The target is a HigA family addiction module antitoxin from Herbaspirillum.

Target sequence: MNNILEEIHPGEILMEEFIEPMQLDRVQLAAHLGITATHLEDLVQGRAEITEEIARQLGAYFDIDPQFWWNLALNYADRVRKKATDHSVACSKTHRPGAMHASAVVPPLRDTPAV

Starting antibody Fv, with heavy (H:) and light (L:) chains each numbered sequentially: VH: QVQLQESGPGLVKPSETLSLTCTVSGGSISSGDSNWGWIRQPPGKGLEWIGSILNGEFIRYNPSLKSRVTISVDTSKNQFSLKMNSMTAADTAVYYCARKVYFSIRTGGRTVRITFFYWGQGTLVTVSS VL: QSALTQPPSVSGAPGQRVAISCTGSSANVGARYTFHWYQQLPRTAPKLLIYGNNKRPSGVPDRFSGSQSGTSASLVITGLQPEDEADYFCQSRDASFGASVFGTGTKVTVL

This is the structural model for those sequences.
């Protein structure tokens, strides 16, 4: 059984590499990012994206080139888009553009590959 | 199958700069969740983390070594490198390159942990006149 | 100190139980008090043995187990085998910059 994760949401990287080991206050971090604490929780749980503005604020907060955070976000979005395309191709053998139902297709019940 | 191989001189004179390279095969050094590091082990002693690089862009250094260490990446050669200035006898050690991977630690839910999993074989660097 | 403290050596006869302590502080153990363990056989690179305090990677026998209490951790080997003779290192991350911090290492001798 393989526990190694091949795809990691940028928010999970933020949590495991920065927030958790450095014991950062999430309320204070959210304030620095210009977002709510709930929004930050969604981000680190993989339910929200790192926007370009959040990338700039993370860069400023951690004194890191904002491009690092933005590249993580873009690369992740690209991988999710590629998986969606591959899934859509696999499902399109039973679907047509513009006619989104009529037959029961049981797609895999997966969220994005990262949490 | 990720494989790592250290290369560089085995002997360095005091005050000179150590330069080591880690060649990566079986994976890309700049892939989105790649985290690579340098660790050293003085003979008969424990492991000391030197620094790591995430996604070819973010570098974290051991604070006690930061003033004389540089880690860099050459994506065209799929390599990352270590330079350490002002070498002394205390820097004599086996130098390892390694890759961190992310693990899931929860069944049915998801909590991630990162730790070193793939290691090079190590290269002994001796600092001697 | 930038290192986690371990006993220099422990020993046991085949089939016995040995335990290795790893003592840290809040400064060199991160918010989750997360420990990893590595086995280093003679003249080889370290190998991941335990991650996330108590999880085993595929291929590690269940006679190896880990636990954590506060800023300290323990590795237990039950049913000690001759091939378990190796050095063992714990690892955590410090709170200031998330830097990796290794233990001082423990040599296990099988009598």
């Amino acid at each position: 059984m393989n526990n190694i994760l091949e795809e990691i949401h940028p928010g999970e990287i933020l949590m495991e590499e920065f927030i958790e080991p450095m014991q950062l206050d999430r309320v204070q971090l959210a304030a620095h990012l210009g977002i709510t604490a709930t929004h930050l929780e969604d981000l680190v749980q993989g339910r929200a994206e790192i926007t370009e503005e959040i990338a700039r604020q993370l860069g400023a907060y951690f004194d890191i080139d904002p491009q690092f955070w933005w590249n993580l976000a873009l690369n992740y979005a690209d991988r999710v888009r590629k998986k969606a395309t591959d899934h859509s191709v696999a499902c399109s053998k039973t679907h047509r553009p513009g006619a989104m139902h009529a037959s029961a297709v049981v797609p895999p019940l997966r969220d994005t590959p990262a949490v | 199958q990720v494989q790592l191989q250290e290369s560089g001189p085995g002997l360095v004179k005091p005050s000179e700069t150590l330069s080591l390279t880690c060649t990566v095969s079986g994976g890309s050094i700049s892939s989105g969740d790649s985290n690579w590091g340098w660790i050293r082990q003085p003979p008969g002693k424990g492991l000391e983390w030197i620094g790591s690089i995430l996604n070819g862009e973010f570098i974290r250094y051991n604070p006690s070594l930061k003033s004389r260490v540089t880690i860099s990446v050459d994506t065209s050669k799929n390599q990352f490198s270590l330079k350490m200035n002002s070498m002394t006898a205390a820097d004599t050690a086996v130098y390892y390159c390694a890759r961190k991977v992310y693990f899931s630690i929860r069944t049915g839910g998801r909590t991630v942990r990162i730790t070193f999993f793939y290691w090079g074989q190590g290269t002994l660097v001796t600092v001697s006149s | 100190q930038s290192a986690l403290t371990q006993p220099p050596s422990v020993s046991g006869a085949p089939g016995q139980r040995v335990a290795i302590s790893c003592t840290g502080s809040s400064a060199n153990v991160g918010a989750r008090y997360t420990f990893h363990w590595y086995q280093q056989l003679p003249r080889t690179a370290p190998k991941l043995l335990i991650y996330g305090n108590n999880k085993r990677p595929s291929g590690v026998p269940d006679r190896f187990s880990g636990s954590q209490s506060g800023t300290s951790a323990s590795l237990v080997i039950t049913g000690l085998q001759p091939e378990d003779e190796a050095d063992y290192f714990c690892q955590s991350r410090d709170a200031s910059f998330g830097a990796s911090v290794f233990g001082t290492g423990t040599k296990v001798t099988v009598l």

All structures and binding effects here are computed predictions, not measurements.

What happens with L:Tyr51 to His and L:Gly98 to Ser? The modelled interface deteriorates. Framework residue L:Tyr51 only grazes the target's Asn3, and His grazes Asn2 instead. In CDR-L3, Ser loses glycine's faint touch on the target's Pro21 and Met22. A salt bridge from L:Arg32 to target Glu20 also disappears, which may matter more. The starting design stays.

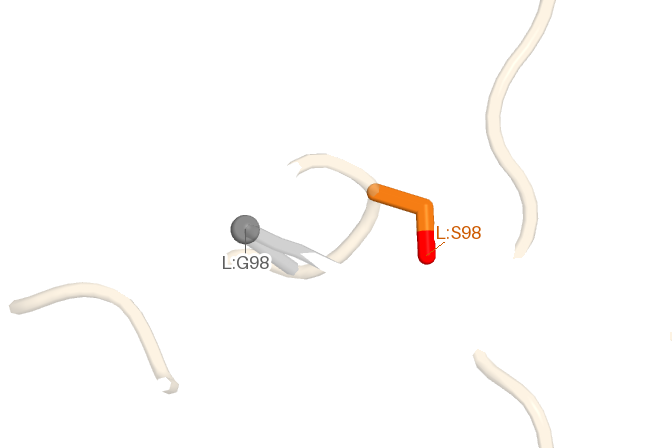
L:Gly98 to Ser, with no target residue near enough to draw; close-ups show old side chains in gray, new ones in orange and target residues in blue. Throughout, dashed lines are the polar contacts of just the one model drawn; the text counts only contacts that most of the models share.

How about H:Ile114 to Arg with L:Tyr51 to Arg? This candidate is expected to reduce affinity sharply. In CDR-H3, H:Ile114 packs against the target's Glu16 and Glu17 and hydrogen-bonds to Glu16 through its backbone. Arginine might seem a natural partner for these acids, but the pose shifts and neither new arginine finds a lasting contact. Both mutations are dropped.

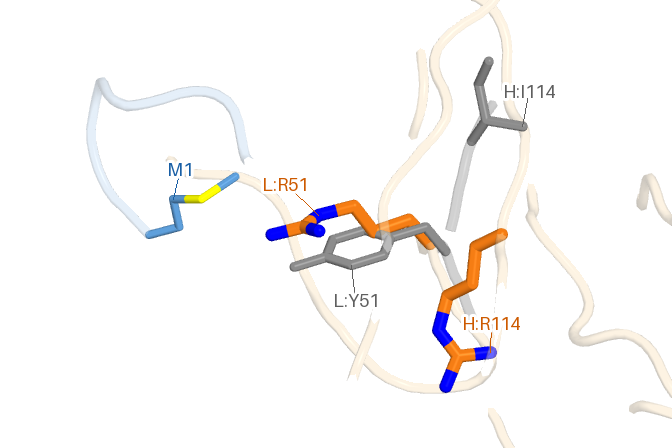
H:Ile114 to Arg and L:Tyr51 to Arg, with target Met1.

What do H:Phe103 to Ile and H:Tyr118 to Trp do? The modelled interface deteriorates badly. Both original CDR-H3 rings meet the target's Ile4, the first firmly and the second lightly. In a shifted pose, H:Ile103 lies against Leu5 instead and H:Trp118 has no steady partner. Losing cover over hydrophobic Ile4 is a plausible cost, and the pair is discarded.

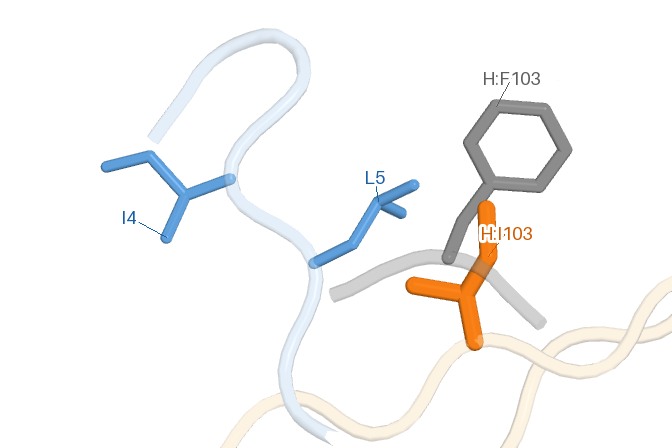
H:Phe103 to Ile, with target Ile4 and Leu5.

And H:Phe117 to Tyr with L:Ala95 to Pro? The modelled interface improves, and this becomes the best design so far. Tyrosine keeps the CDR-H3 ring against the target's Ile4 while adding a hydroxyl. Proline still rests on the target's Gln23 and may stiffen CDR-L3. The contacts change too little to explain the gain or assign it to either mutation. The L:Arg32 salt bridge is lost here too, so it appears dispensable.

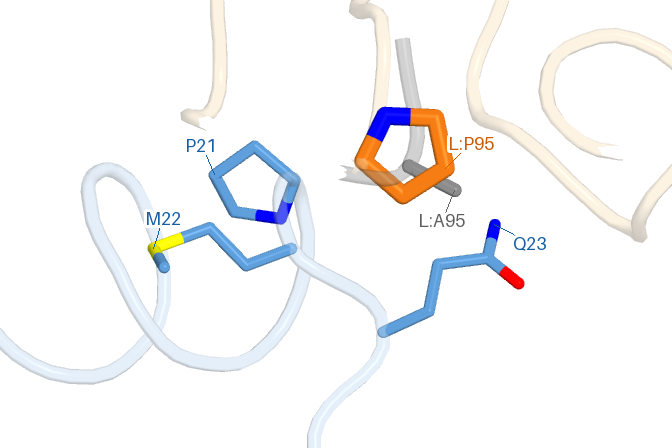
L:Ala95 to Pro, with target Pro21, Met22 and Gln23.

What comes of H:Thr111 to Arg and H:Ile114 to Ser? Together they are expected to enhance affinity, and both are carried forward. H:111 has no steady target contact before or after. At H:114, hydrophobic packing against the target's Glu16 and Glu17 gives way to hydrogen bonds with both, and H:Tyr102 also gains one to Glu17. A small hydroxyl side chain probably suits these carboxylates better than isoleucine, although the serine is not tested alone.

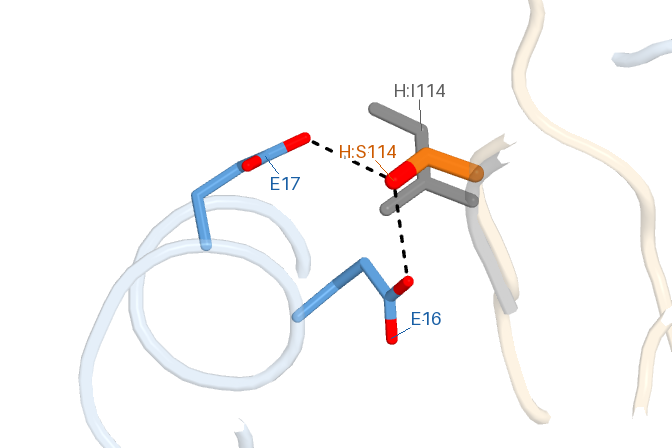
H:Ile114 to Ser, with target Glu16 and Glu17.

Where do H:Asn35 to Tyr and H:Ser104 to Arg lead? They are expected to reduce affinity and are not kept. In CDR-H1, tyrosine preserves asparagine's hydrogen bond to the target's Glu17. In CDR-H3, arginine trades a backbone bond to target Asn3 and packing on Leu5 for salt bridges to Glu6 and Glu12. However, the pose moves, H:Lys100 loses its salt bridge to Glu17, and H:Glu57 ends up near the like-charged target Asp65. The new charge pairs apparently cannot offset this.

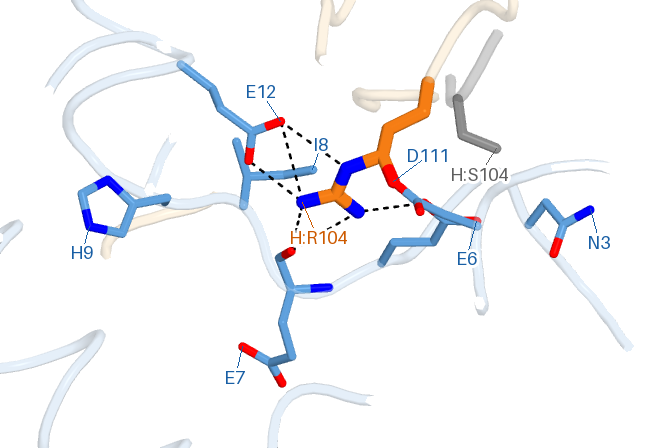
H:Ser104 to Arg, with target residues including Asn3, Glu6, Glu7 and Glu12.

What about H:Ser31 to Gly and H:Phe103 to Met? Predicted affinity is essentially unchanged, so the best design so far stands. H:31 has no steady contact either way. Methionine lets go of the target's Asn3 but still covers Ile4, suggesting that a flexible hydrophobic chain can stand in for the ring.

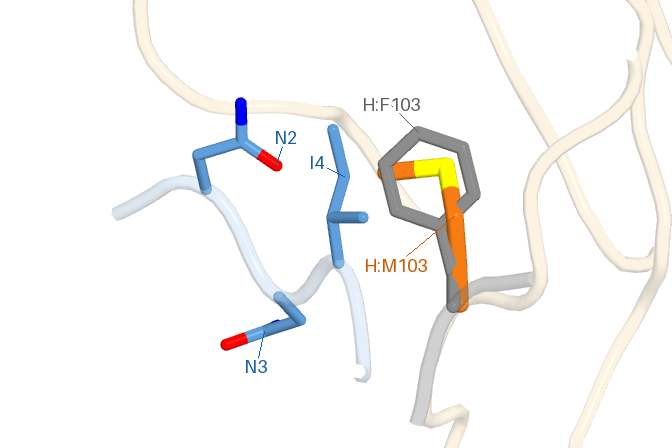
H:Phe103 to Met, with target Asn2, Asn3 and Ile4.

What if H:Phe103 to Met comes with H:Glu57 to Arg? The modelled interface deteriorates markedly, and the candidate is set aside. Methionine retains contact with the target's Asn3 and Ile4 and was tolerated before, which points to the CDR-H2 arginine. It stays against target Phe68 and gains a salt bridge to Asp65, but gives up glutamate's packing and hydrogen bond with Asn71. A longer, positive side chain seems to fit poorly here despite finding a partner.

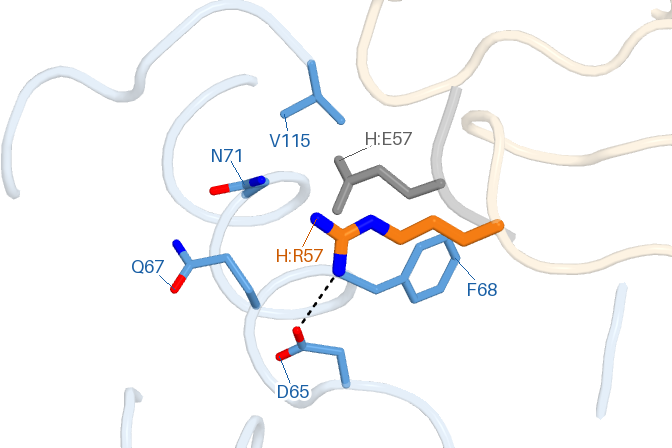
H:Glu57 to Arg, with target residues including Asp65, Phe68 and Asn71.

How do H:Asn35 to Lys and L:Pro95 to Ile fare? The pair is expected to reduce affinity and is dropped. Lysine replaces a hydrogen bond to the target's Glu17 with a salt bridge, but H:Lys100 loses its own, as though the two compete. Isoleucine keeps target Gln23 while swapping Met22 for Pro21. CDR-H3 also loses contacts with target Asn3 and Ile4, so the cause is hard to place.

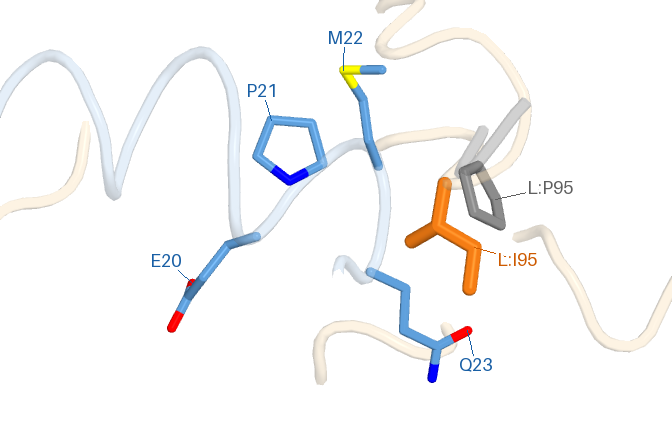
L:Pro95 to Ile, with target Glu20, Pro21, Met22 and Gln23.

What is the effect of H:Arg106 to Gly and L:Phe97 to Leu? The modelled interface holds level, and neither is adopted. H:106 in CDR-H3 has no steady partner with either residue, and leucine in CDR-L3 brushes the target's Met22 just as phenylalanine does. Both side chains seem peripheral.

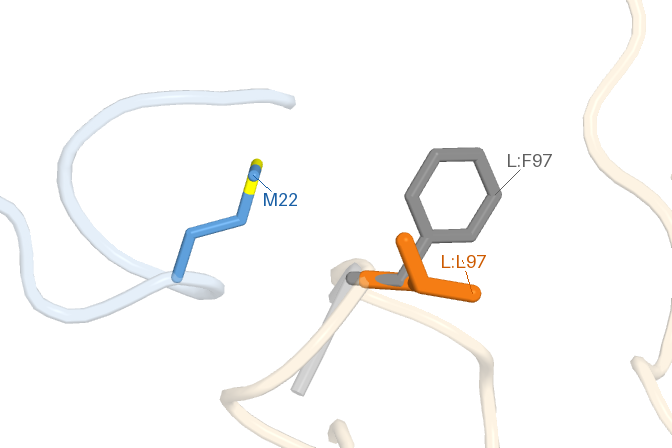
L:Phe97 to Leu, with target Met22.

What follows from H:Arg113 to Gly and H:Ser114 to Arg? A large reduction in affinity is expected, so both are left behind. Glycine erases salt bridges to the target's Glu16 and Glu20. The new arginine bridges to Glu16 and Glu17, but H:Lys100 loses Glu17 and H:Phe103 leaves target Ile4. Moving the charge along by one residue may crowd the site, and glycine may loosen the loop.

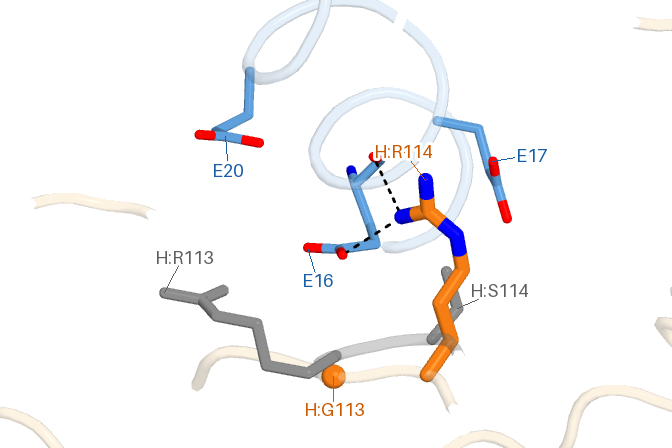
H:Ser114 to Arg and H:Arg113 to Gly, with target Glu16, Glu17 and Glu20.

How does the design respond to H:Glu57 to Asp and L:Asn28 to Pro? Affinity is expected to stay about the same, and the best design so far remains. The shorter acid still lies against the target's Phe68 but no longer reaches Asn71. In CDR-L1, proline loses only a glancing contact with target Gln23. The earlier penalty for arginine at H:57 therefore probably reflects its bulk or charge more than the loss of Asn71.

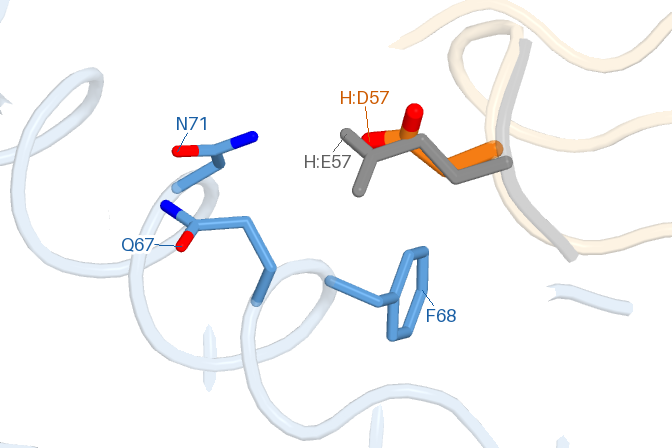
H:Glu57 to Asp, with target Gln67, Phe68 and Asn71.

What happens when H:Asp33 to Asn joins H:Ser104 to Arg? The modelled interface is about as good as before, and the pair is not retained. In CDR-H1, asparagine gives up a salt bridge to the target's Arg79, keeps Ile13 and adds Ile8. Arginine loses the backbone bond to target Asn3 but stays on Leu5 and bridges to Glu12. Its tolerance here hints that H:Tyr35 was the problem in their earlier pairing.

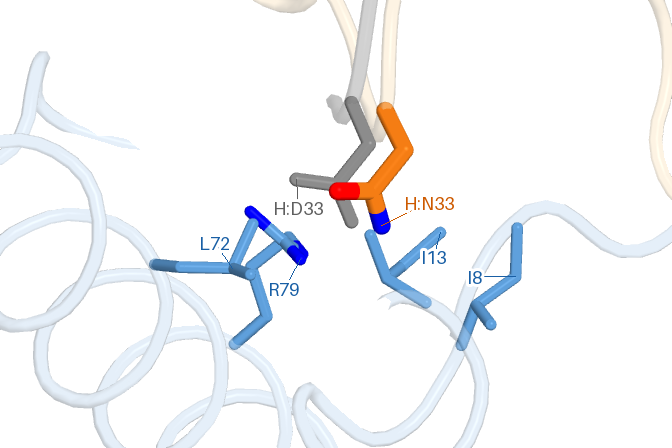
H:Asp33 to Asn, with target Ile8, Ile13, Leu72 and Arg79.

And H:Tyr102 to Phe with L:Ser58 to Tyr? Predicted affinity barely moves, and neither is taken up. Phenylalanine loses contact with the target's Glu17 but keeps the backbone bond to Leu5 and the packing on Ile8, Ile13 and Glu16, so the ring seems more important than the hydroxyl. In CDR-L2, tyrosine trades a hydrogen bond to target Met1 for packing on Asn2.

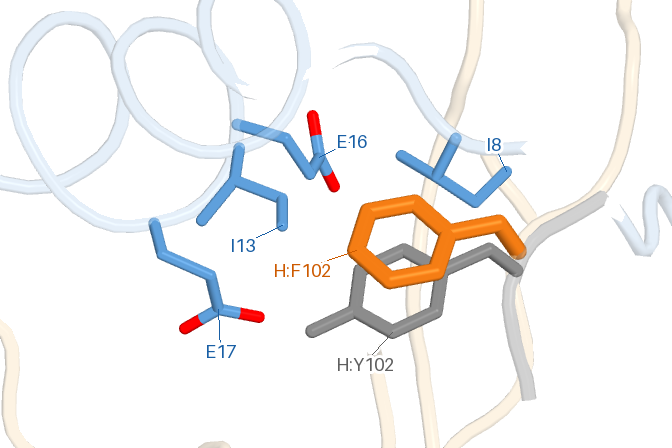
H:Tyr102 to Phe, with target Ile8, Ile13, Glu16 and Glu17.

The best design overall carries H:Thr111 to Arg, H:Ile114 to Ser, H:Phe117 to Tyr and L:Ala95 to Pro. Its interface is modelled with confidence, and it is expected to bind more tightly than the starting design.

Final sequence: VH: QVQLQESGPGLVKPSETLSLTCTVSGGSISSGDSNWGWIRQPPGKGLEWIGSILNGEFIRYNPSLKSRVTISVDTSKNQFSLKMNSMTAADTAVYYCARKVYFSIRTGGRRVRSTFYYWGQGTLVTVSS VL: QSALTQPPSVSGAPGQRVAISCTGSSANVGARYTFHWYQQLPRTAPKLLIYGNNKRPSGVPDRFSGSQSGTSASLVITGLQPEDEADYFCQSRDPSFGASVFGTGTKVTVL

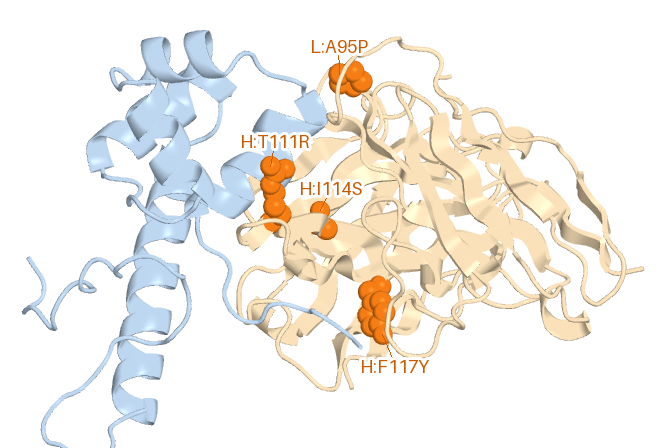
The final complex, with the target in pale blue, the binder in pale orange and side chains that differ from the start as orange spheres.

The predictions favor a binder that covers this target's hydrophobic patches and meets its acids with well-placed polar groups. Near the target's N-terminus, that means an aromatic ring at H:102 against Ile8 and Ile13, Phe or Met at H:103 and Tyr at H:117 against Ile4, and backbone pairing with Leu5. H:Leu54 and H:Phe58 cover target Phe68, with an acid preferred beside them at H:57, while L:Pro95 rests on target Met22 and Gln23.

Around the target's Glu16, Glu17 and Glu20, the favored arrangement uses small, neutral hydrogen-bond donors at H:35 and H:114, with positive charge supplied by H:Arg60, H:Lys100, H:Arg113 and L:Arg93. The predictions argue against arginine at H:57 or H:114, larger residues at H:35, and changes that shift the pose or uncover Ile4, though these lessons come from paired mutations. An extra salt bridge is not enough to improve predicted affinity, especially when it displaces an existing one.